A binder for this site on the Fusobacterium 5-formyltetrahydrofolate cyclo-ligase must cover a chemically mixed surface. Helices crowded with charged side chains lie beside loops that offer exposed backbone and a few nonpolar groups. Covering such a surface strips water from its polar atoms, a cost that has to be repaid through hydrogen bonds, ion pairs and close packing.

The target sequence is MEKRIIRNQIREKRELLSSFEVKETSEKIMKNLLESRYFQEAQIIMSYMSFKNEIDTHKINEAILKAGKKLLLPRTIGKNEMEAVEYGKGFQKGAMGIEEPIGDRYNGRIDLIVVPGIVFDEAGNRIGFGRGYYDRFLENYLDSVKVSIAYDFQLVEKIEAEKHDKKVDIIFLKNNMIEVKKY

The starting design, a 67-residue minibinder, is GRKFTPEERRRLQQILMAIFDRAFEEFREVMLRAGQATPEELKRQYNLTWYEFMDFAMDLLDELEEQ

Co-folded model of the target and the binder:
């Protein structure tokens, strides 16, 4: 119940953004990600297909391909599972009407995973859509670098994490980058 | 209870979301012609309601499997 309330509050704030604000913020966040050592060192990258007023991942996905890196995208399976699929064989319409990749399941290692979320804190906790897709997926990728991209208003002071919740390692913002472990 | 295959569940979710999209399109048309909302207000309402309907659709399918 508490997570649902804060999720809805953040979604309302996000829907107040103009198209210009979404585009400008997305471009700055993309620059911060692409210039980071995390992106530059990764060869196999899992991203996702953003929609509505989410920070735009489509140009990030194009940049992955232009850099000669392997792009993976999510495909949902049934109720609560998802898999990674290599980009390149076209798209089909997913359960929510969002495009998902066509192809065989990818089973290799992943260097960098761009993890979606609605709410984040500076400890790397996140609140997603509430279905647990990424928490289950990430159980198999504990060694992958996990990054998220977020608007400033998506950061809150503290999220109460549950035992099975998976954290992210870095959060990229419009003008900042939060590395979860501080030194 | 019921047991949907992954493909059946995917198709049922797609159908429900398509129904929502078509209904909202008609709602949008009425509101715009009547001068009751701006395009920006309707975009916000669509996106917010879409999330609620998505959750409803997933919950409905879960409930049907549990019965």
């Amino acid at each position: 119940m508490e997570k649902r309330i804060i999720r809805n509050q953040i979604r309302e704030k996000r829907e107040l953004l103009s198209s210009f604000e979404v585009k400008e913020t997305s471009e700055k966040i993309m620059k911060n990600l692409l210039e980071s050592r995390y992106f530059q060192e990764a060869q196999i990258i899992m991203s996702y297909m953003s929609f509505k007023n989410e920070i735009d991942t489509h140009k990030i996905n194009e940049a992955i391909l232009k850099a000669g890196k392997k792009l993976l995208l999510p495909r949902t399976i049934g109720k609560n599972e998802m898999e990674a699929v290599e980009y390149g064989k076209g798209f089909q319409k997913g359960a929510m009407g969002i495009e998902e990749p066509i192809g065989d399941r990818y089973n290799g290692r992943i260097d960098l995973i761009v993890v979606p979320g609605i709410v984040f804190d500076e400890a790397g906790n996140r609140i997603g859509f509430g279905r647990g897709y990424y928490d289950r997926f990430l159980e198999n990728y504990l060694d992958s670098v996990k990054v998220s991209i977020a608007y400033d208003f998506q950061l809150v002071e503290k999220i109460e994490a549950e035992k099975h919740d998976k954290k992210v390692d870095i959060i990229f913002l419009k003008n900042n980058m939060i590395e979860v472990k501080k030194y | 209870g019921r047991k949907f295959t992954p493909e059946e569940r995917r198709r049922l979710q797609q159908i429900l979301m398509a129904i929502f999209d078509r209904a909202f399109e008609e709602f949008r048309e009425v509101m715009l012609r009547a001068g009751q909302a701006t395009p920006e207000e309707l975009k916000r309402q669509y996106n917010l309601t879409w999330y609620e309907f998505m959750d409803f659709a997933m919950d409905l399918l879960d409930e049907l499997e549990e019965q």

All structures here are predictions, and every effect on binding is computed from them rather than measured.

The binder begins with two helices against the target. Helix 1 lies along target G78, K79 and the stretch from Q92 to M96. Helix 2 runs from target R11, E12 and E15 past F51 and K52 to R131. Each mutant is made from, and compared with, the best design so far, called the reference. Changes always refer to binder residues.

The binder with R10Q and K43E is predicted to underperform the reference. On helix 1, Q10 keeps the arginine's hydrogen bond to the backbone of target K93, but it cannot form the salt bridge to target E100 and no longer packs against Q92. Position 43 goes from grazing target S19 and N53 to having no stable contact. The lost ion pair is the likelier cause, although the changes are not separated.

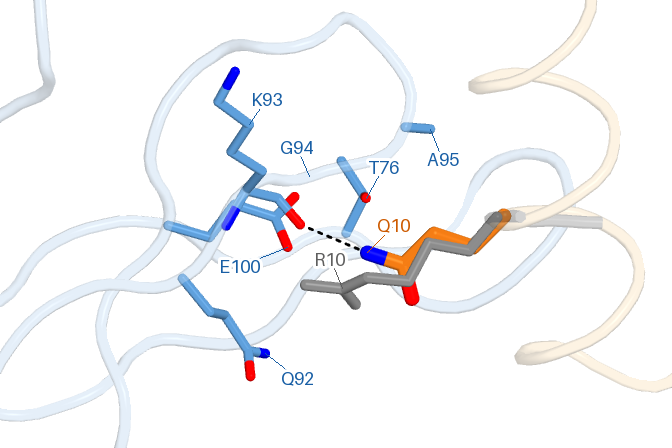
R10Q beside target K93, A95 and E100, with the old side chain in gray, the new in orange and target residues in blue. Here and below, any dashes link polar atoms that lie close in one sampled model; the text goes by what most predictions agree on, which may be fewer bonds.

The binder bearing K43H and W50Y is expected to engage the target far less tightly than the reference does. W50, on helix 2, packs against target F51, K52 and M96. The smaller tyrosine keeps F51 and K52 but trades packing on M96 for a hydrogen bond to its backbone, while H43 has no steady partner. Binder R10 also loses its bond to target K93. The broad indole may suit this nonpolar patch better than a phenol.

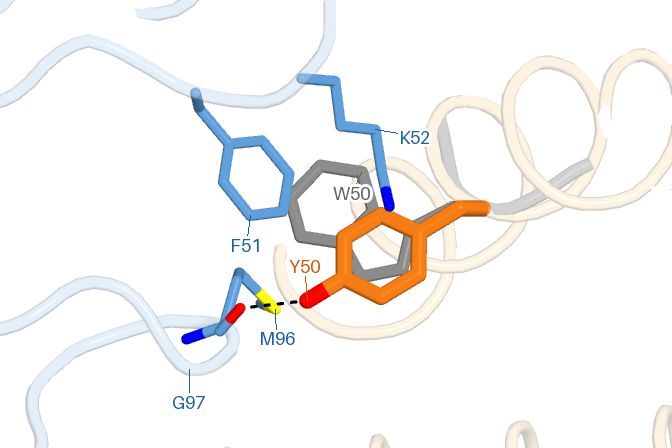
W50Y with target F51, K52, M96 and G97.

If the reference is changed by R10A, M54E and D55E, it is predicted to bind much less strongly. A10 retains only packing on target A95, giving up both E100 and the K93 backbone. E54 sets a carboxylate against target M96, where methionine offered a nonpolar match. E55 exchanges a salt bridge with target R131 for bridges to R4, R7 and R11, which looks favorable but may be outweighed by the other changes.

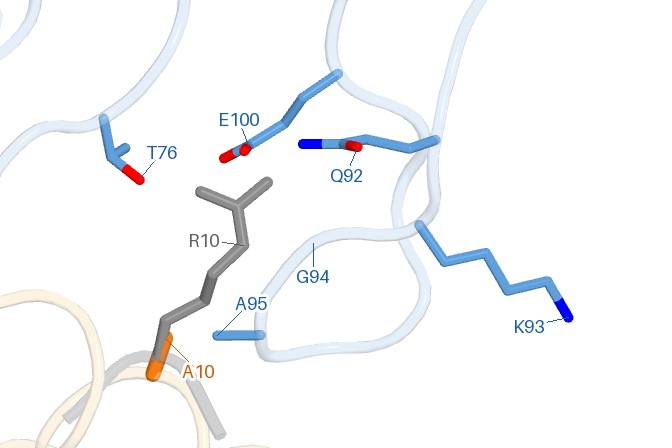
R10A with target Q92, K93, A95 and E100.

For R9W, M54I and D55E, the predicted binding outlook is strongly negative. The original residues meet target G78 and K79, M96, and R131, respectively. The mutant has no reliable bound arrangement, so its contacts cannot explain the result. A β-branched isoleucine might fit poorly where flexible methionine sat, but that is conjecture.

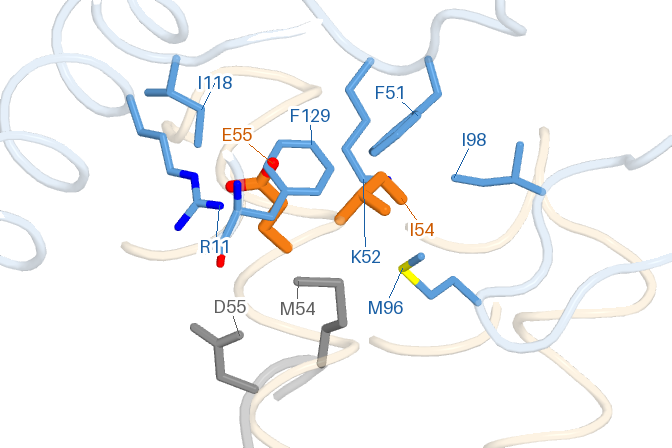
D55E and M54I laid onto the reference pose, near target R11, M96 and F129.

With Q14W and W50A in place, predicted binding falls sharply. In the reference, Q14 on helix 1 hydrogen-bonds to the backbone of target K93 and G94, and W50 covers F51, K52 and M96. Tryptophan cannot reproduce the glutamine's amide, and alanine removes nearly the whole side chain at 50. Either could be damaging, but this mutant too cannot be placed with confidence.

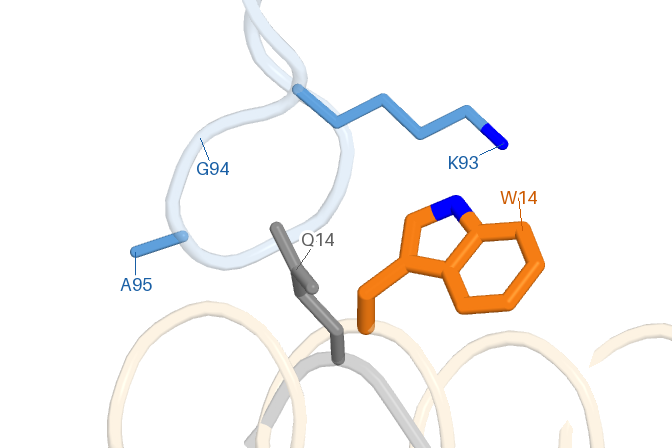
Q14W beside target K93, G94 and A95.

The combination R9W, I15E and D55E improves computed affinity over the reference. W9 packs on target G78 and K79 as the arginine did, without putting a positive charge beside the lysine. The longer acid at 55 leaves target R131 for salt bridges with R4, R7 and R11, and binder D59 switches from R131 to R4. Binder position 15 has no steady contact before or after. Better charge matching is a plausible explanation. Since R9W and D55E fared badly alongside M54I, either that change is harmful or I15E helps indirectly. All three changes are carried into the new reference.

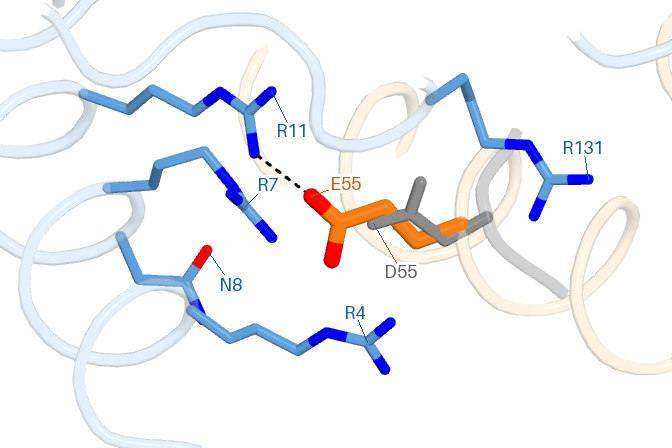
D55E among target R4, R7, R11 and R131.

The binder with M54A and M58F is predicted to roughly match the reference. On helix 2, A54 still touches target M96 and F129, while F58 adds F129 to the methionine's contacts with M96 and R131. The positions are one turn apart, so the larger ring may make up for the smaller neighbor. With no clear gain, both methionines stay.

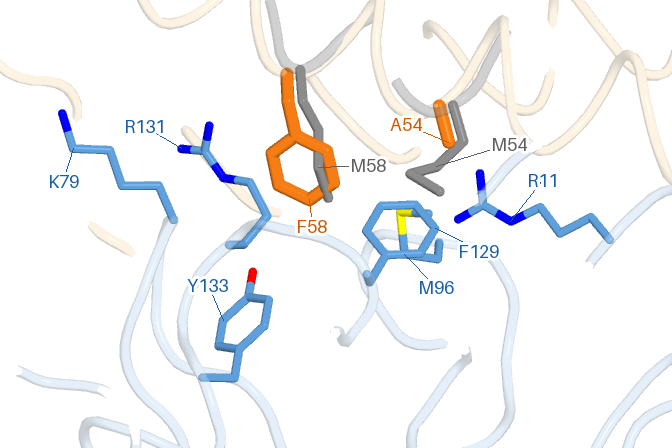
M58F and M54A with target M96, F129 and R131.

The binder bearing Q13M and T49S is expected to engage the target much less tightly than the reference does. Q13 packs on target A95, whereas T49 has no steady contact with the target. No dependable complex emerges, leaving it unclear whether the fault lies at the interface or within the binder.

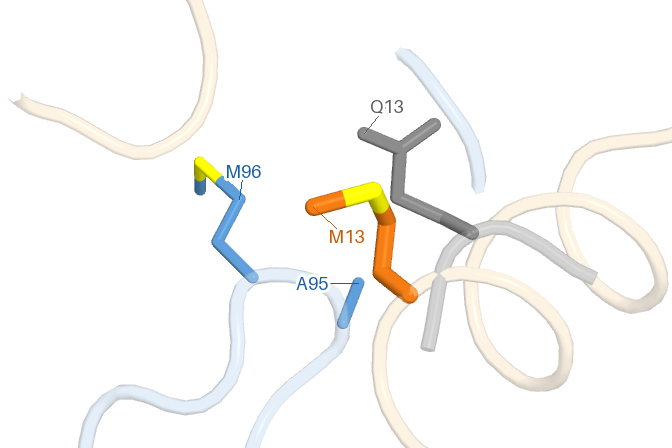
Q13M laid onto the reference pose beside target A95 and M96.

If Q14W, N47S and E55N are introduced, the binder is predicted to bind far less strongly. W14 rests against target K93 but loses the hydrogen bonds to K93, G94 and A95. Neutral N55 gives up the salt bridges to the target's arginine cluster and only brushes F129 and R131. S47 preserves the asparagine's hydrogen bond to target E15 and its packing on K52, which directs suspicion toward positions 14 and 55.

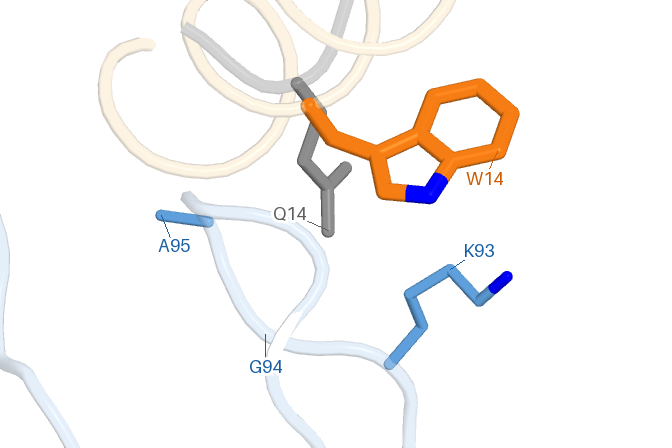
Q14W with target K93, G94 and A95.

The computed outlook for W9Y, L48T and E55V is strongly negative. Y9 keeps the tryptophan's contacts with target G78 and K79. L48, on helix 2, lies across target R11, E12 and E15, but the shorter threonine scarcely reaches E15. V55 packs on target F129 in place of pairing with the arginines. Helix 2 thus loses both packing and charge, and the two β-branched residues may also weaken the helix itself.

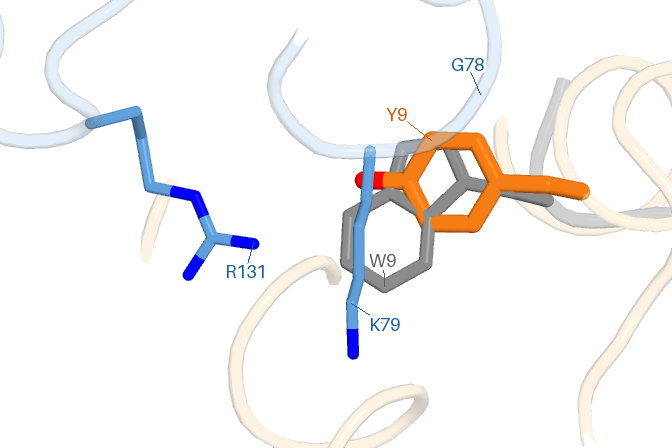
W9Y with target G78, K79 and R131.

With L48R and Y51D in place, predicted binding falls. R48 forms a salt bridge with target E12, and D51 with R11 and K52. In exchange, the leucine's packing is lost, as are the tyrosine's contact with target F51 and hydrogen bond to R14. Exposed ion pairs apparently do not compensate, perhaps because these charged target residues also present aliphatic stems that nonpolar groups can cover.

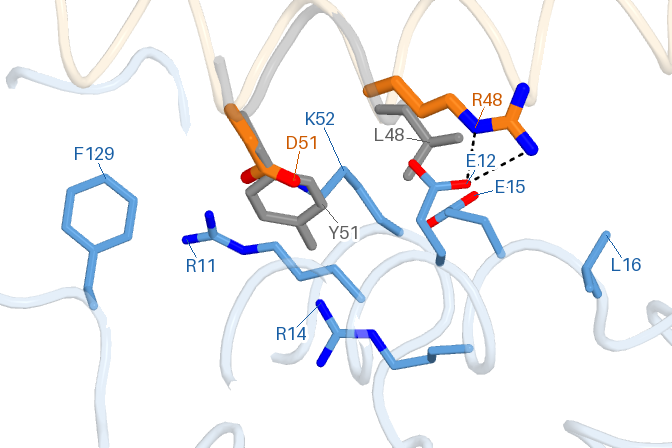
Y51D and L48R with target R11, E12, R14, E15 and K52.

For W9F, Q13E and L48I, computed affinity is diminished relative to the reference. F9 still packs on target G78 and K79. E13 extends from target A95 to M96, placing a charge on a nonpolar surface, and I48 keeps E12 and E15 but loses R11. Binder R10 shifts its backbone hydrogen bond from target K93 to T76. Several small mismatches may be adding up.

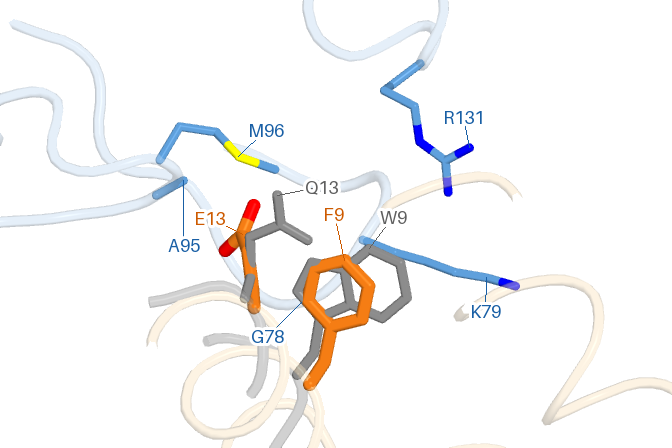
W9F and Q13E with target G78, K79, A95 and M96.

The binder with M17W and L48R is predicted to underperform the reference. On helix 1, M17 makes only glancing contact with target A95 and M96, whereas W17 packs on M96 and G97. Binder Q14, however, loses its hydrogen bonds to target G94 and A95, suggesting that the bulky ring disturbs the local fit. R48 again pairs with target E12 at the expense of packing on R11 and E15.

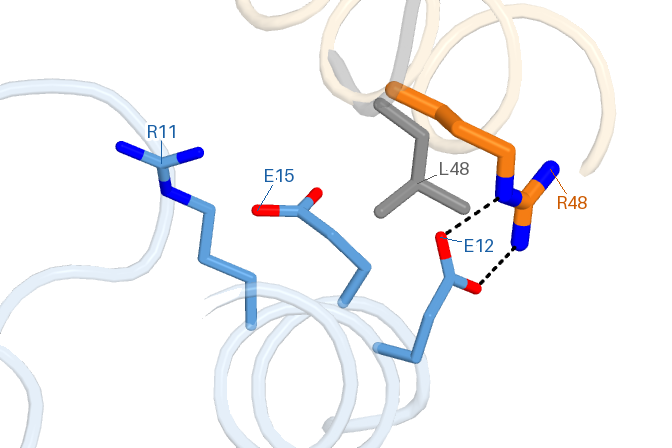
L48R with target R11, E12 and E15.

The binder bearing Q13R, M17H and Y51I is expected to engage the target far less tightly than the reference does. The first two changes put polar groups near target A95 and M96. The third removes the ring that packs on target R11, F51 and K52 and the hydroxyl that can bond to R14. The prediction does not settle on a trustworthy pose, so these remain possible causes only.

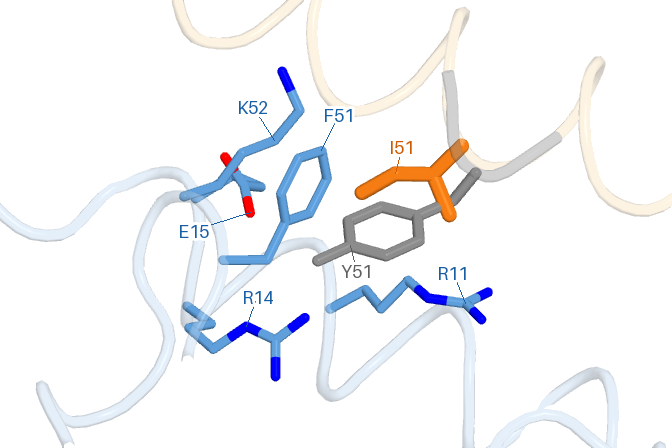
Y51I laid onto the reference pose, with target R11, R14, F51 and K52.

If the reference is changed by Q13M and R22A, it is predicted to bind more strongly. M13 packs on both target A95 and M96, where glutamine reached only A95, and a flexible nonpolar chain suits that surface. Position 22 has no steady target contact in either form, though alanine may stabilize helix 1. The earlier poor result with Q13M may therefore reflect T49S, or the absence of R22A. Both changes are carried forward.

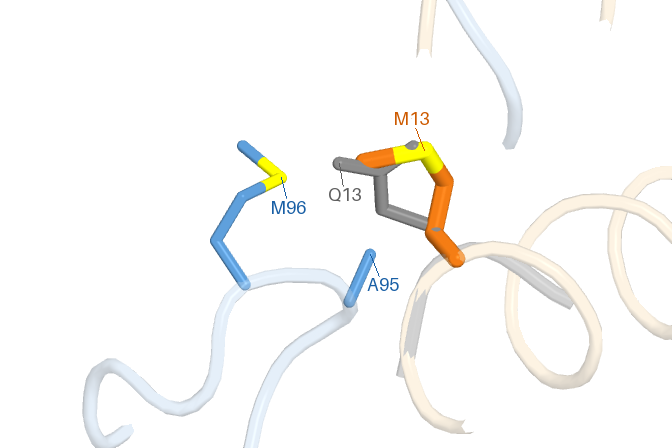
Q13M with target A95 and M96.

For Q14M and D62E, the predicted outlook is negative. M14 still packs on target A95, but the hydrogen bonds to the backbone of K93, G94 and A95 disappear, and binder M13 slips off target M96. On helix 2, E62 preserves the aspartate's salt bridge with target R131. The missing amide at 14 is the more probable cause, consistent with both tryptophan mutants.

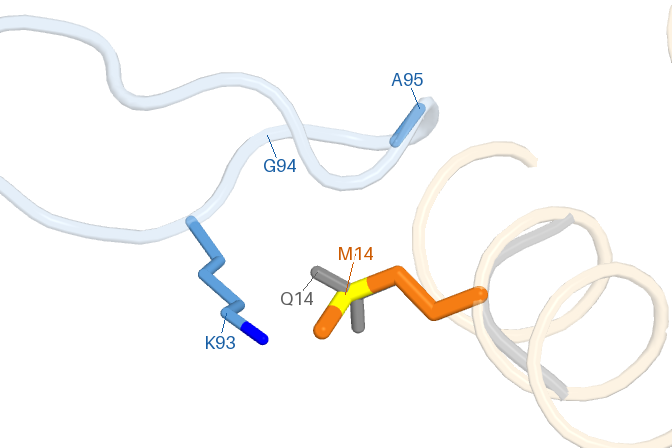
Q14M with target K93, G94 and A95.

With P6I and M58K in place, predicted binding falls steeply. P6, on helix 1, packs against target I77, which isoleucine touches only lightly. K58 loses the methionine's contact with target F129 and brings a positive charge close to R131, while binder E55 loses its bridge to target R7. Repulsion and looser packing probably both contribute.

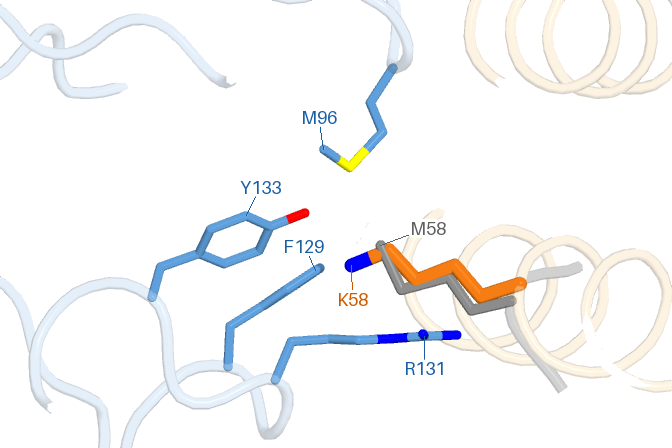
M58K with target M96, F129, R131 and Y133.

The best design overall combines R9W, Q13M, I15E, R22A and D55E. It is predicted to bind far better than the starting design, and its interface is modelled with confidence.

Its sequence is GRKFTPEEWRRLMQELMAIFDAAFEEFREVMLRAGQATPEELKRQYNLTWYEFMEFAMDLLDELEEQ

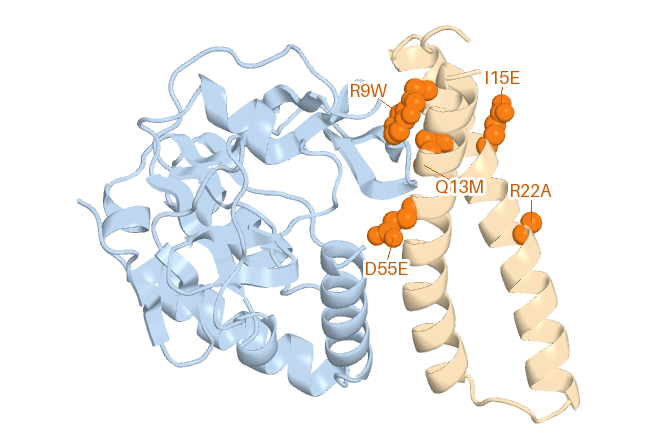
The final complex, with the target in pale blue, the binder in pale orange and side chains that differ from the start as orange spheres.

Because every mutant carries several changes, the preferences at individual positions are inferences. On helix 1, the predictions favor R10 to pair with target E100 and Q14 to hydrogen-bond with the backbone of K93 and G94. Nonpolar packing surrounds these polar anchors, with binder P6 on target I77, W9 on G78 and K79, and M13 on A95 and M96.

On helix 2, they favor L48 across the stems of target R11, E12 and E15, and the large aromatics W50 and Y51 against F51 and K52. Binder positions 54 and 58 suit nonpolar side chains facing target M96 and F129, with some freedom in size. Acids belong farther along, with E55 reaching target R4, R7 and R11, D59 meeting R4, and D62 meeting R131.

The predictions argue against removing the charge at binder position 10 or 55, losing the amide at 14, shrinking the rings at 50 and 51, and introducing charge at 48, 54 or 58. On this target, the favored designs pair charges with the arginine cluster and E100 while keeping the nonpolar packing between them intact.